A tryptophan on a helix of the target, a bacterial HTH crp-type domain-containing protein, is the landmark of this binding site. Beside it lie an arginine and several acidic and hydrophobic residues on neighboring strands and loops. The binder is an antibody Fv. All structures and outcomes here are computed predictions, and real binding may differ.

Target sequence: MIGNLALLDVYARVARIIRDLAQKQGEPVDGGLLIKERPTQQEIAGLIGTSRETVSRALNDFTRRGLLEMQGKKILVRWGFLQKVEDAA

Starting antibody: VH: QVQLQESGPGLVKPSETLSLTCTVSGGSVSSRSWSWIRQPPGKGLEWIGYITRFDLTSYNPSLKSRVTISVDTAKNQFSLNLNSVTAADTAVYYCARQSGYDPKTQIYVDDLDVWGQGTPVTVSS VL: DIVMTQSPLSLPVTPGEPASMSCRSSQSLLYSKSNNFLDWYLQKPGQSPQLLIYLASNRASGVSDRFSGSGSGTNFTLKISRVEAEDVGVYYCMQTFFSPFTFGPGTKVDIK

Folding the sequences together gives this model.
Amino acid sequence: MIGNLALLDVYARVARIIRDLAQKQGEPVDGGLLIKERPTQQEIAGLIGTSRETVSRALNDFTRRGLLEMQGKKILVRWGFLQKVEDAA
Amino acid sequence: QVQLQESGPGLVKPSETLSLTCTVSGGSVSSRSWSWIRQPPGKGLEWIGYITRFDLTSYNPSLKSRVTISVDTAKNQFSLNLNSVTAADTAVYYCARQSGYDPKTQIYVDDLDVWGQGTPVTVSS
Amino acid sequence: DIVMTQSPLSLPVTPGEPASMSCRSSQSLLYSKSNNFLDWYLQKPGQSPQLLIYLASNRASGVSDRFSGSGSGTNFTLKISRVEAEDVGVYYCMQTFFSPFTFGPGTKVDIK
Repeated sequence: MIGNLALLDVYARVARIIRDLAQKQGEPVDGGLLIKERPTQQEIAGLIGTSRETVSRALNDFTRRGLLEMQGKKILVRWGFLQKVEDAA
Repeated sequence: QVQLQESGPGLVKPSETLSLTCTVSGGSVSSRSWSWIRQPPGKGLEWIGYITRFDLTSYNPSLKSRVTISVDTAKNQFSLNLNSVTAADTAVYYCARQSGYDPKTQIYVDDLDVWGQGTPVTVSS
Repeated sequence: DIVMTQSPLSLPVTPGEPASMSCRSSQSLLYSKSNNFLDWYLQKPGQSPQLLIYLASNRASGVSDRFSGSGSGTNFTLKISRVEAEDVGVYYCMQTFFSPFTFGPGTKVDIK
């Protein structure tokens, strides 16, 4: 549907913020970069100009696709995620 | 030198929970990430999931929400629970250590560098 | 999920001769133009699997230099320069680039 193009653009912006955060403060660990304390989903939403619910859907989609692992404020950003964001740039 | 040993019941009834424990010796369960893998009789290997040293977990979607992996630091063990088992869950179950930092390539990896001996589990009435 | 395929599924070998087998992934496993997240494991009869090769081409500790891994992206090869009787078993490739980690179906190596 036409709304998917707008969601894909927002998903790309969420991915770039996660990549930037991982590169800036992520700790190298097994399988990727660990963000120990992410911004809230509301803070991410404010940075990219969307709703918290849309950010939540994007993060859940990335997790379902095996690109992120999330628990609480922690995110493991897997090497495959970083490569996909690099390839899309 | 790190060694891994699986333990648990060899026979589990359908619809019950399969519970297995992996005891780590020669190292700390807190220092690495750990995987569970299974192998149905005469078939290939299937990765079940892992738990990282930061308590993050990832599970094979083929097992959906039936699986839980956890760590007991006091006993230096990690465990597998698989709910609502069926005959399709009959397999040899392995625990394994993930390598972590590789100084040769200077990258962190998830290779399975130490394996337990495996424990056969049969799901049967 | 990343689908891993292996060829051949059965590989009869003669001791002293070379052997080769391949692994293909449904997506690229290459990170940063340098590292391929592809492992090879050997499961000898009645034993647990053991790591042979990690990151496509690096031998694990204690693994004979008769084993070599190569390839990049989606195509990978494991070679044994001279087969020995102890090499019998099933060889699995596995990717760890994306979750879930996925194994290939295995190449069963037997003496002719």

Antibody residues are labelled HC for the heavy chain or LC for the light chain, and unlabelled residues belong to the target. Numbering runs sequentially along each chain rather than following an antibody scheme. At the outset, the landmark Trp79 is surrounded by HC Ile107 and LC Tyr31, Phe37 and Phe97, while Arg78 forms a salt bridge with HC Asp110. Each design is built on the best design so far and compared with it.

The first design pairs HC G100H with LC Y31W. HC Gly100 only grazes Asp30, while LC Tyr31 rests against Trp79. Carrying these swaps, the predicted complex appears far less stable than the starting one. No reliable pose emerges, so there are no new contacts to inspect. Both swaps add bulk, and crowding at either position is plausible.

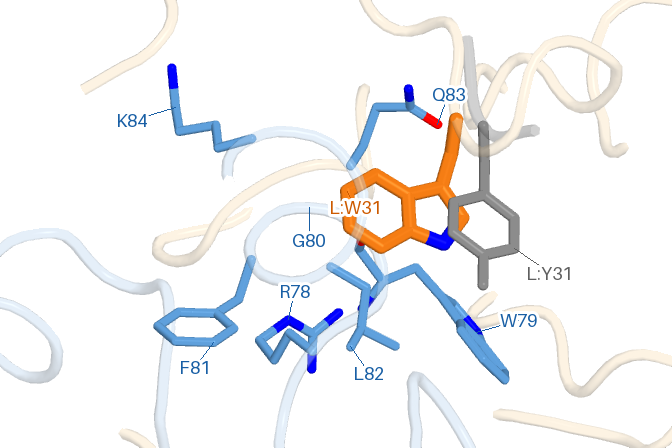
LC Y31W laid onto the earlier pose near Arg78, Trp79 and Gln83, with the old side chain gray, the new one orange and target residues blue. Throughout, dashed lines are the polar contacts of just the one model drawn; only those that persist from model to model count as bonds in the text.

LC S99T changes a CDR-L3 serine that lies against Gly66 and shares a backbone hydrogen bond with it. This sequence is predicted to bind more tightly and becomes the best design so far. Threonine keeps the backbone bond, hydrogen-bonds to Glu69 and packs against Arg78, while HC Leu56 gains contact with Glu69. Having both a hydroxyl and a methyl group probably lets threonine serve two neighbors at once.

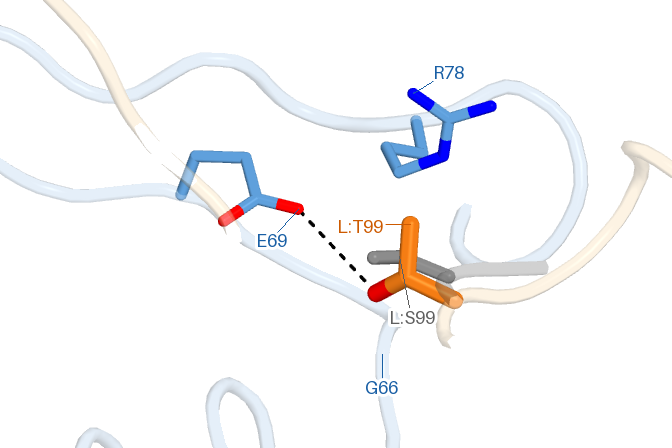
LC S99T with Gly66, Glu69 and Arg78.

Next come LC Y31E and LC T99E, replacing the tyrosine on Trp79 and the threonine touching Gly66, Glu69 and Arg78. The model suggests that they leave affinity far lower than before. It cannot place the antibody with confidence. Losing an aromatic partner for Trp79 and bringing a negative charge close to Glu69 are both likely costs, though this design cannot separate them.

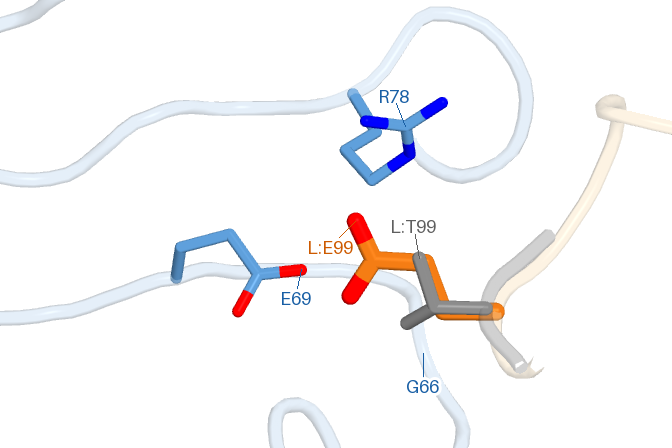
LC T99E laid onto the earlier pose beside Gly66, Glu69 and Arg78.

HC Y108W enlarges a CDR-H3 residue that covers Pro28, Val29 and Asp30 and hydrogen-bonds through its backbone to Trp79. The modelled complex appears about as stable as the best design so far, and the swap is not kept. Tryptophan preserves those contacts and adds a backbone bond with Gly31, while HC Leu56 loses touch with Glu69. This surface seems to accept either ring.

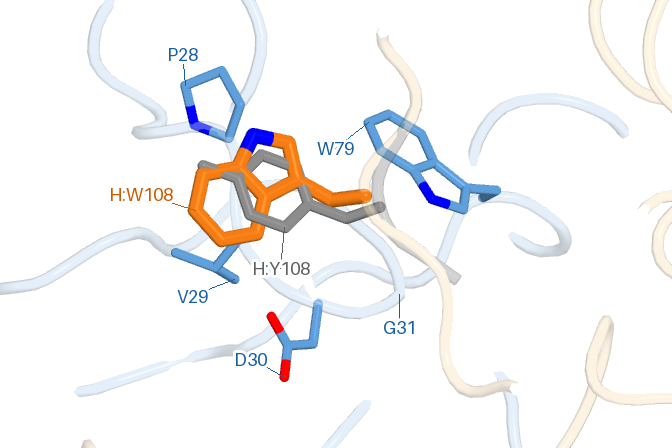
HC Y108W with Pro28, Val29, Asp30, Gly31 and Trp79.

Another design combines HC L56W and HC G100N. The leucine, in CDR-H2, sits on Glu69, Met70, Gln71 and Leu76, and the glycine brushes Asp30. The sequence is predicted to bind far more loosely. The tryptophan reaches Leu34 and Lys74 and hydrogen-bonds to Glu69, but leaves Met70, and HC Phe54 loses its backbone bond to Lys74. The asparagine still scarcely meets Asp30. The large ring may displace its loop, or the other loop may need glycine's flexibility.

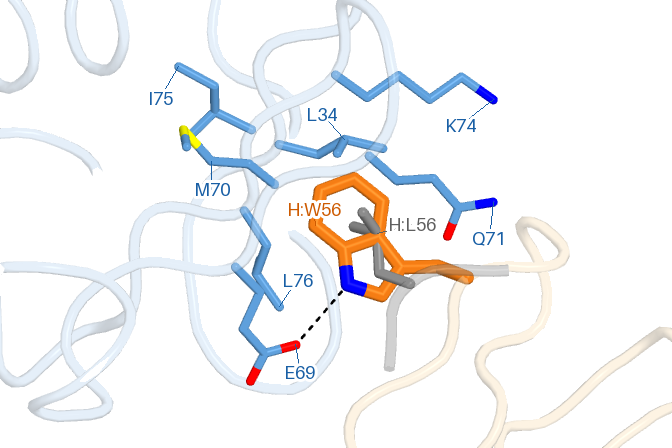
HC L56W among Leu34, Glu69, Met70, Gln71, Lys74 and Leu76.

HC Y50V, HC F54S and LC F101L each replace an aromatic residue. HC Tyr50 hydrogen-bonds to Glu69 and Arg78, HC Phe54 covers Val29 and Leu34 with a backbone bond to Lys74, and LC Phe101 leans on Arg78. The model puts affinity far lower than before and finds no dependable pose. Valine cannot supply tyrosine's hydroxyl, and all the replacements are smaller, so the combined loss of bonding and packing is the likely cause.

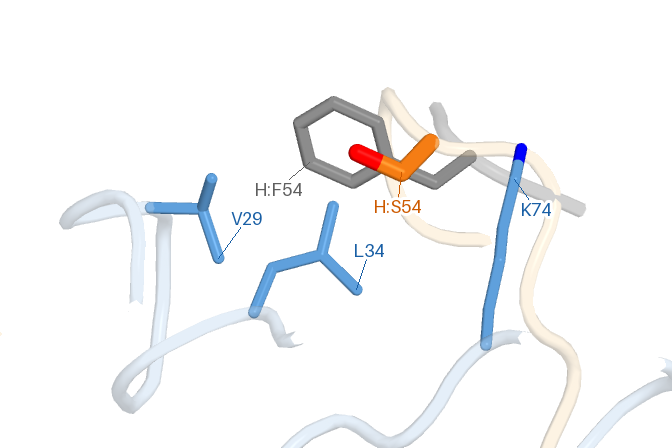
HC F54S with Val29, Leu34 and Lys74.

HC R53S changes an arginine that forms a salt bridge with Asp30. Carrying it, the predicted complex appears about as stable as the best design so far, which stays in place. Serine makes no lasting target contact, and HC Asp110 now lies near the like-charged Asp30. The bridge evidently adds little, perhaps because pairing charges barely repays the cost of pulling them out of water.

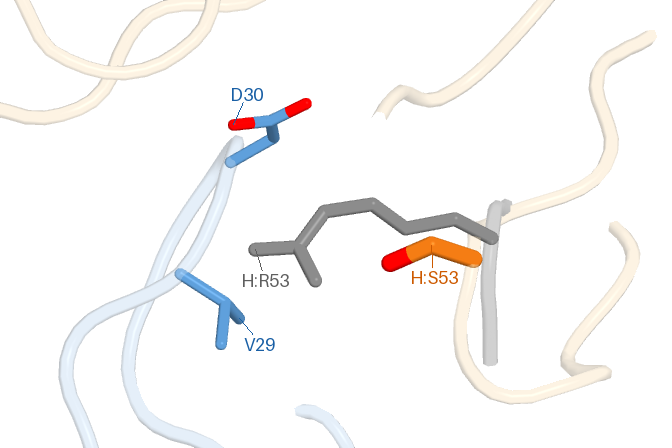
HC R53S with Val29 and Asp30.

HC Q106K, HC V109L and LC F97M arrive together. Neither heavy-chain residue touches the target steadily, whereas LC Phe97 packs against Trp79, Gly80 and Gln83. The sequence is expected to bind more tightly, and all three swaps are carried forward. The lysine stays clear of the target, the leucine just reaches Asp30, and the methionine keeps Gly80 and Gln83 but leaves Trp79. HC Tyr108 also loses its backbone bond to Trp79. These contacts do not explain the gain, and no single swap can be credited.

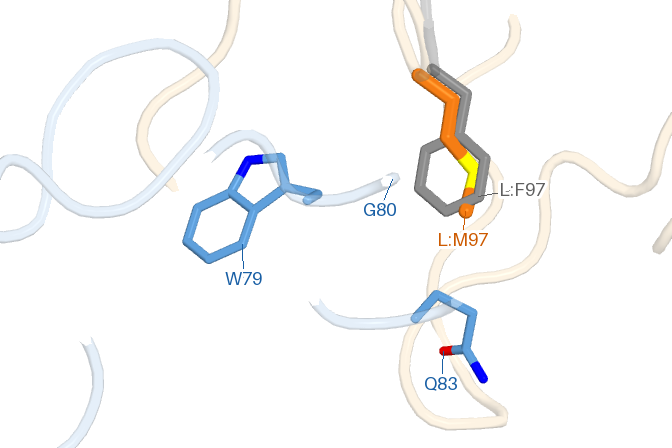
LC F97M with Trp79, Gly80 and Gln83.

HC F54H is now combined with HC Y108W. The phenylalanine touches Val29, Leu34 and Lys74, and the tyrosine covers Pro28 through Asp30, with a backbone bond to Gly31. The model suggests higher affinity than before, making this the best design so far. Histidine keeps Leu34 and the bond to Lys74 but gives up Val29, and HC Leu56 leaves Leu76. Tryptophan retains the tyrosine's contacts and restores the backbone bond to Trp79. That may help, but HC Y108W was neutral on an earlier background, so the gain belongs to the pair.

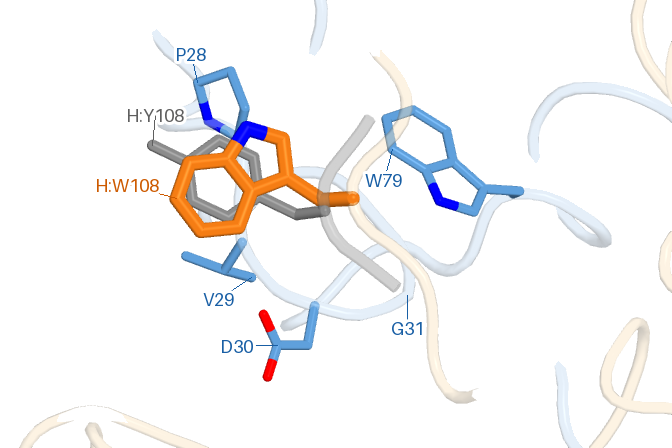
HC Y108W with Pro28, Val29, Asp30, Gly31 and Trp79.

LC T96W alters a residue whose backbone hydrogen-bonds to Arg78. The computed complex appears about as stable as the best design so far, so threonine stays. The backbone bond survives and the new ring packs against Trp79. With Trp79 already well surrounded, further covering may offer little.

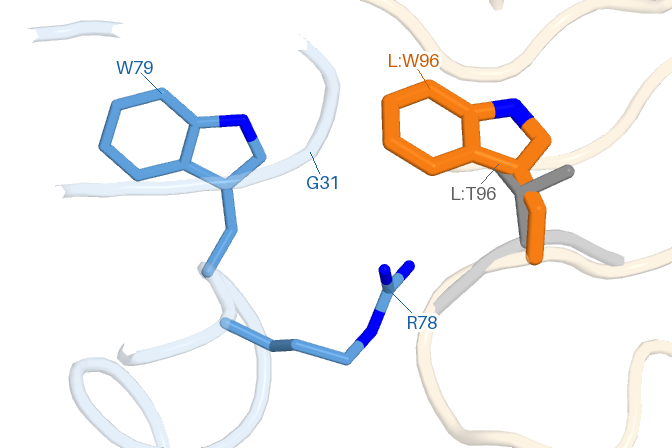
LC T96W with Gly31, Arg78 and Trp79.

HC D55T, HC Y101H and LC L30P change residues at the rim, which lightly touch Gln71, Asp30 and Gln83, respectively. The sequence is predicted to bind more loosely. The threonine skims Gln71 and Lys74, the histidine drifts from Asp30, the proline still grazes Gln83, and HC Leu56 regains Leu76. Such small shifts hardly account for the loss. A change in loop shape, perhaps from proline's rigid backbone, is possible.

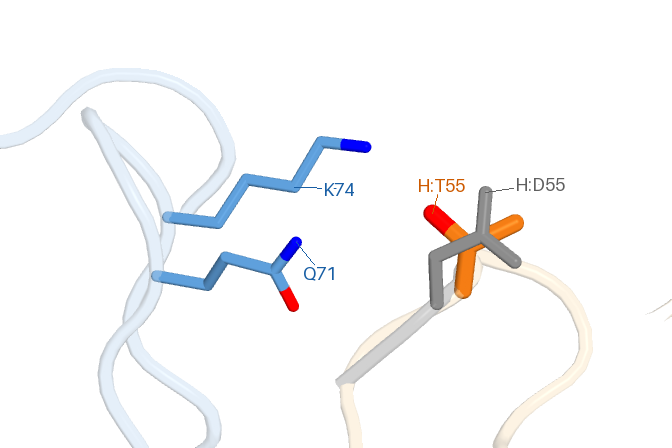
HC D55T with Gln71 and Lys74.

LC T99S returns to serine at the position touching Gly66, Glu69 and Arg78. The model suggests that it leaves affinity lower than before. Serine keeps the hydrogen bonds to Gly66 and Glu69 but packs against Gly66 instead of Arg78, while LC Met97 gains a backbone bond with Gly80. Since the bond to Glu69 survives, threonine's advantage probably comes from its methyl group and the packing against Arg78.

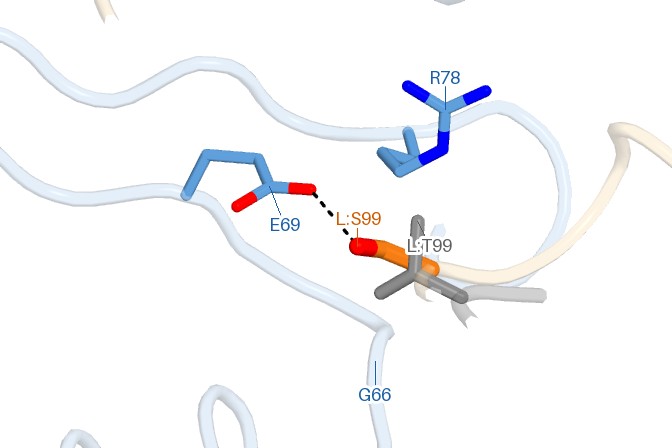
LC T99S with Gly66, Glu69 and Arg78.

The next design carries HC S58D, HC W108L and LC F37V. The serine hydrogen-bonds to Glu69, the tryptophan spans Pro28 through Gly31 and bonds to Trp79, and the phenylalanine lies against Trp79. The predicted complex appears far less stable than the best design so far, with no trustworthy pose. Aspartate would be expected to repel Glu69, and the smaller hydrophobic side chains would cover less surface. Any of these could contribute.

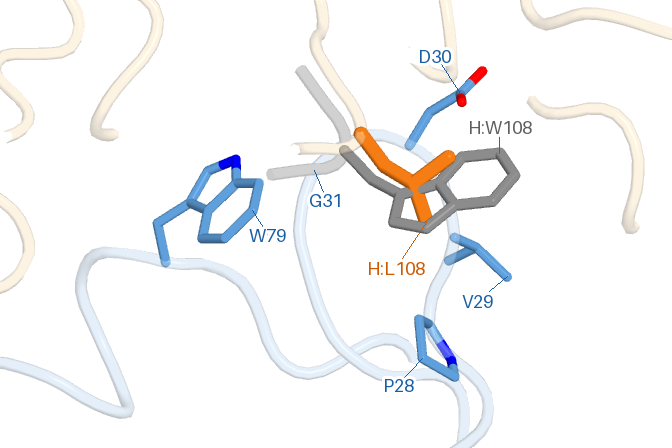
HC W108L with Pro28, Val29, Asp30, Gly31 and Trp79.

LC L30V and LC T99A replace the leucine skimming Gln83 and the threonine beside Gly66, Glu69 and Arg78. This sequence is predicted to bind far more loosely. Valine grazes Gln83 much as leucine does. Alanine holds on to Gly66 but loses both Glu69 and Arg78, which makes it the likelier culprit, although an effect of valine on its own loop cannot be excluded.

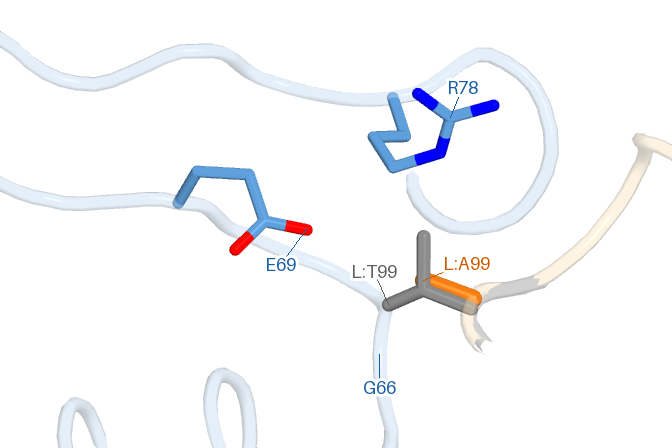
LC T99A with Gly66, Glu69 and Arg78.

HC S33K, HC L109K and LC F98Y follow. The serine hydrogen-bonds to Asp30, the leucine brushes Asp30 and Gly31, and the phenylalanine nestles against Leu67, Gly80 and Lys84. The model leaves affinity far lower than before. HC Lys109 and LC Tyr98 keep their predecessors' contacts, and HC Leu56 picks up Leu76. HC Lys33 bonds to the backbone of Asp30 but brings its positive charge close to Arg78. That repulsion is a plausible cause, since a lysine beside an acid must also suit the other charges nearby.

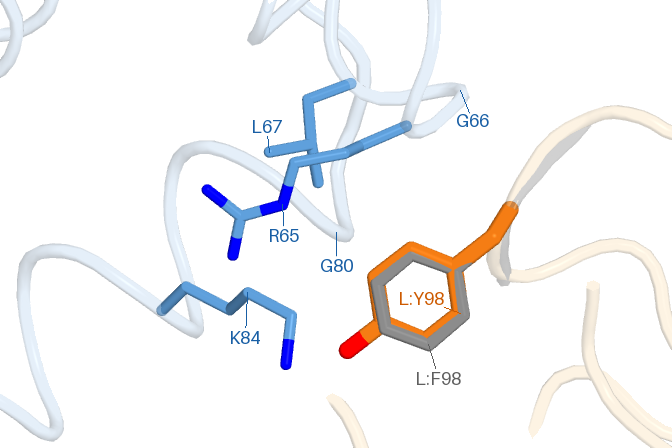
LC F98Y with Leu67, Gly80 and Lys84.

LC M97H changes the methionine lying on Gly80 and Gln83. Carrying it, the modelled complex appears less stable than the best design so far. Histidine touches the same residues, but HC Trp108 loses its packing on Asp30 and LC Gln27 its hydrogen bond to Lys84. A rigid, polar ring may fit this helix less comfortably than flexible methionine, shifting contacts elsewhere.

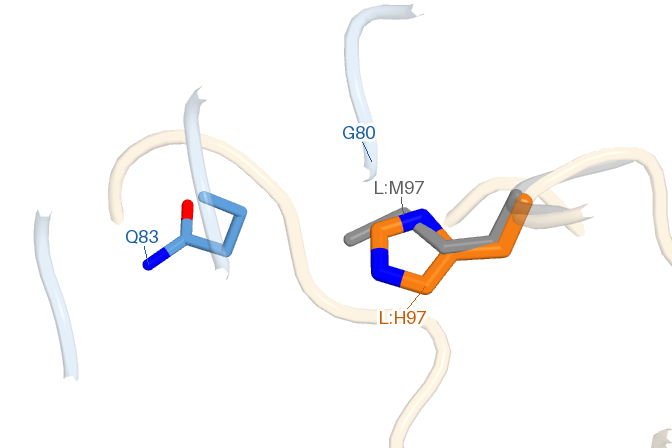
LC M97H with Gly80 and Gln83.

HC L56T, HC Y101S and LC T99V form another design. The leucine spans Glu69, Met70, Gln71 and Lys74, the tyrosine grazes Asp30, and the threonine meets Gly66, Glu69 and Arg78. The sequence is expected to bind far more loosely. HC Thr56 retains only Lys74, HC Ser101 loses the target, and LC Val99 packs on Gly66 and Arg78 but cannot hydrogen-bond to Glu69. Nearby heavy-chain residues gain contacts with Glu27, Pro28 and Leu76, which apparently cannot make up for the losses around Glu69.

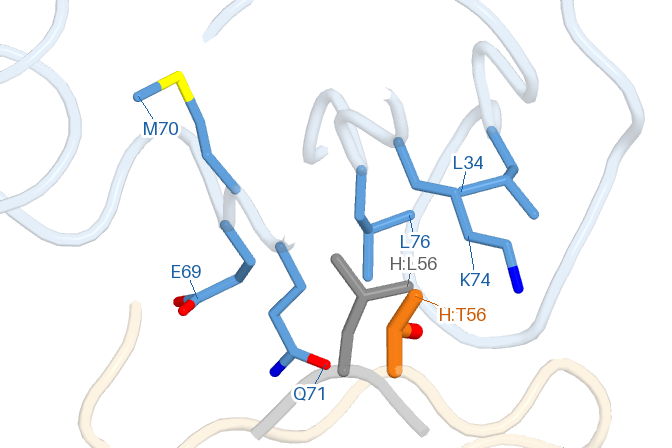
HC L56T with Glu69, Met70, Gln71 and Lys74.

The best design overall carries HC F54H, Q106K, Y108W and V109L with LC F97M and S99T. It is predicted to bind far better than the starting antibody, and its interface is modelled with confidence.

Final antibody: VH: QVQLQESGPGLVKPSETLSLTCTVSGGSVSSRSWSWIRQPPGKGLEWIGYITRHDLTSYNPSLKSRVTISVDTAKNQFSLNLNSVTAADTAVYYCARQSGYDPKTKIWLDDLDVWGQGTPVTVSS VL: DIVMTQSPLSLPVTPGEPASMSCRSSQSLLYSKSNNFLDWYLQKPGQSPQLLIYLASNRASGVSDRFSGSGSGTNFTLKISRVEAEDVGVYYCMQTMFTPFTFGPGTKVDIK

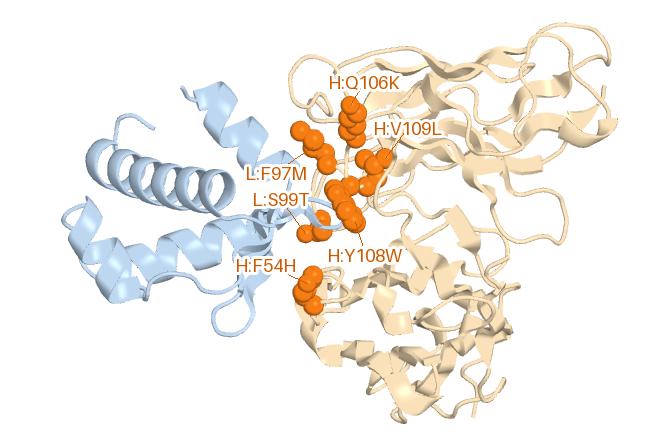
The whole final complex, with the target pale blue, the antibody pale orange and side chains that differ from the start as orange spheres.

The predictions favor a binder that holds Glu69 and Arg78 together. The clearest preference is threonine at LC 99, offering a hydroxyl to Glu69 and packing to Arg78. Around it, the favored design keeps neutral hydrogen-bonding side chains at HC Tyr50 and HC Ser58, a salt bridge from HC Asp110 to Arg78, and LC Phe101 against the same arginine. Trp79 is flanked by the rings of LC Tyr31 and LC Phe37, while flexible LC Met97 and aromatic LC Phe98 cover the adjoining helix. On the heavy-chain side, the predictions favor a large aromatic at HC 108 over Pro28 to Asp30, a ring at HC 54 against Leu34, medium-sized leucine at HC 56, and small residues at HC 33 and HC 100.

They argue against acids near Glu69, a positive charge near Arg78, histidine at LC 97 and shrinking the aromatic contacts, though most of these warnings come from combined swaps. Extra bulk at LC 96 and the salt bridge from HC Arg53 make little predicted difference, so a contact's presence alone does not show its worth.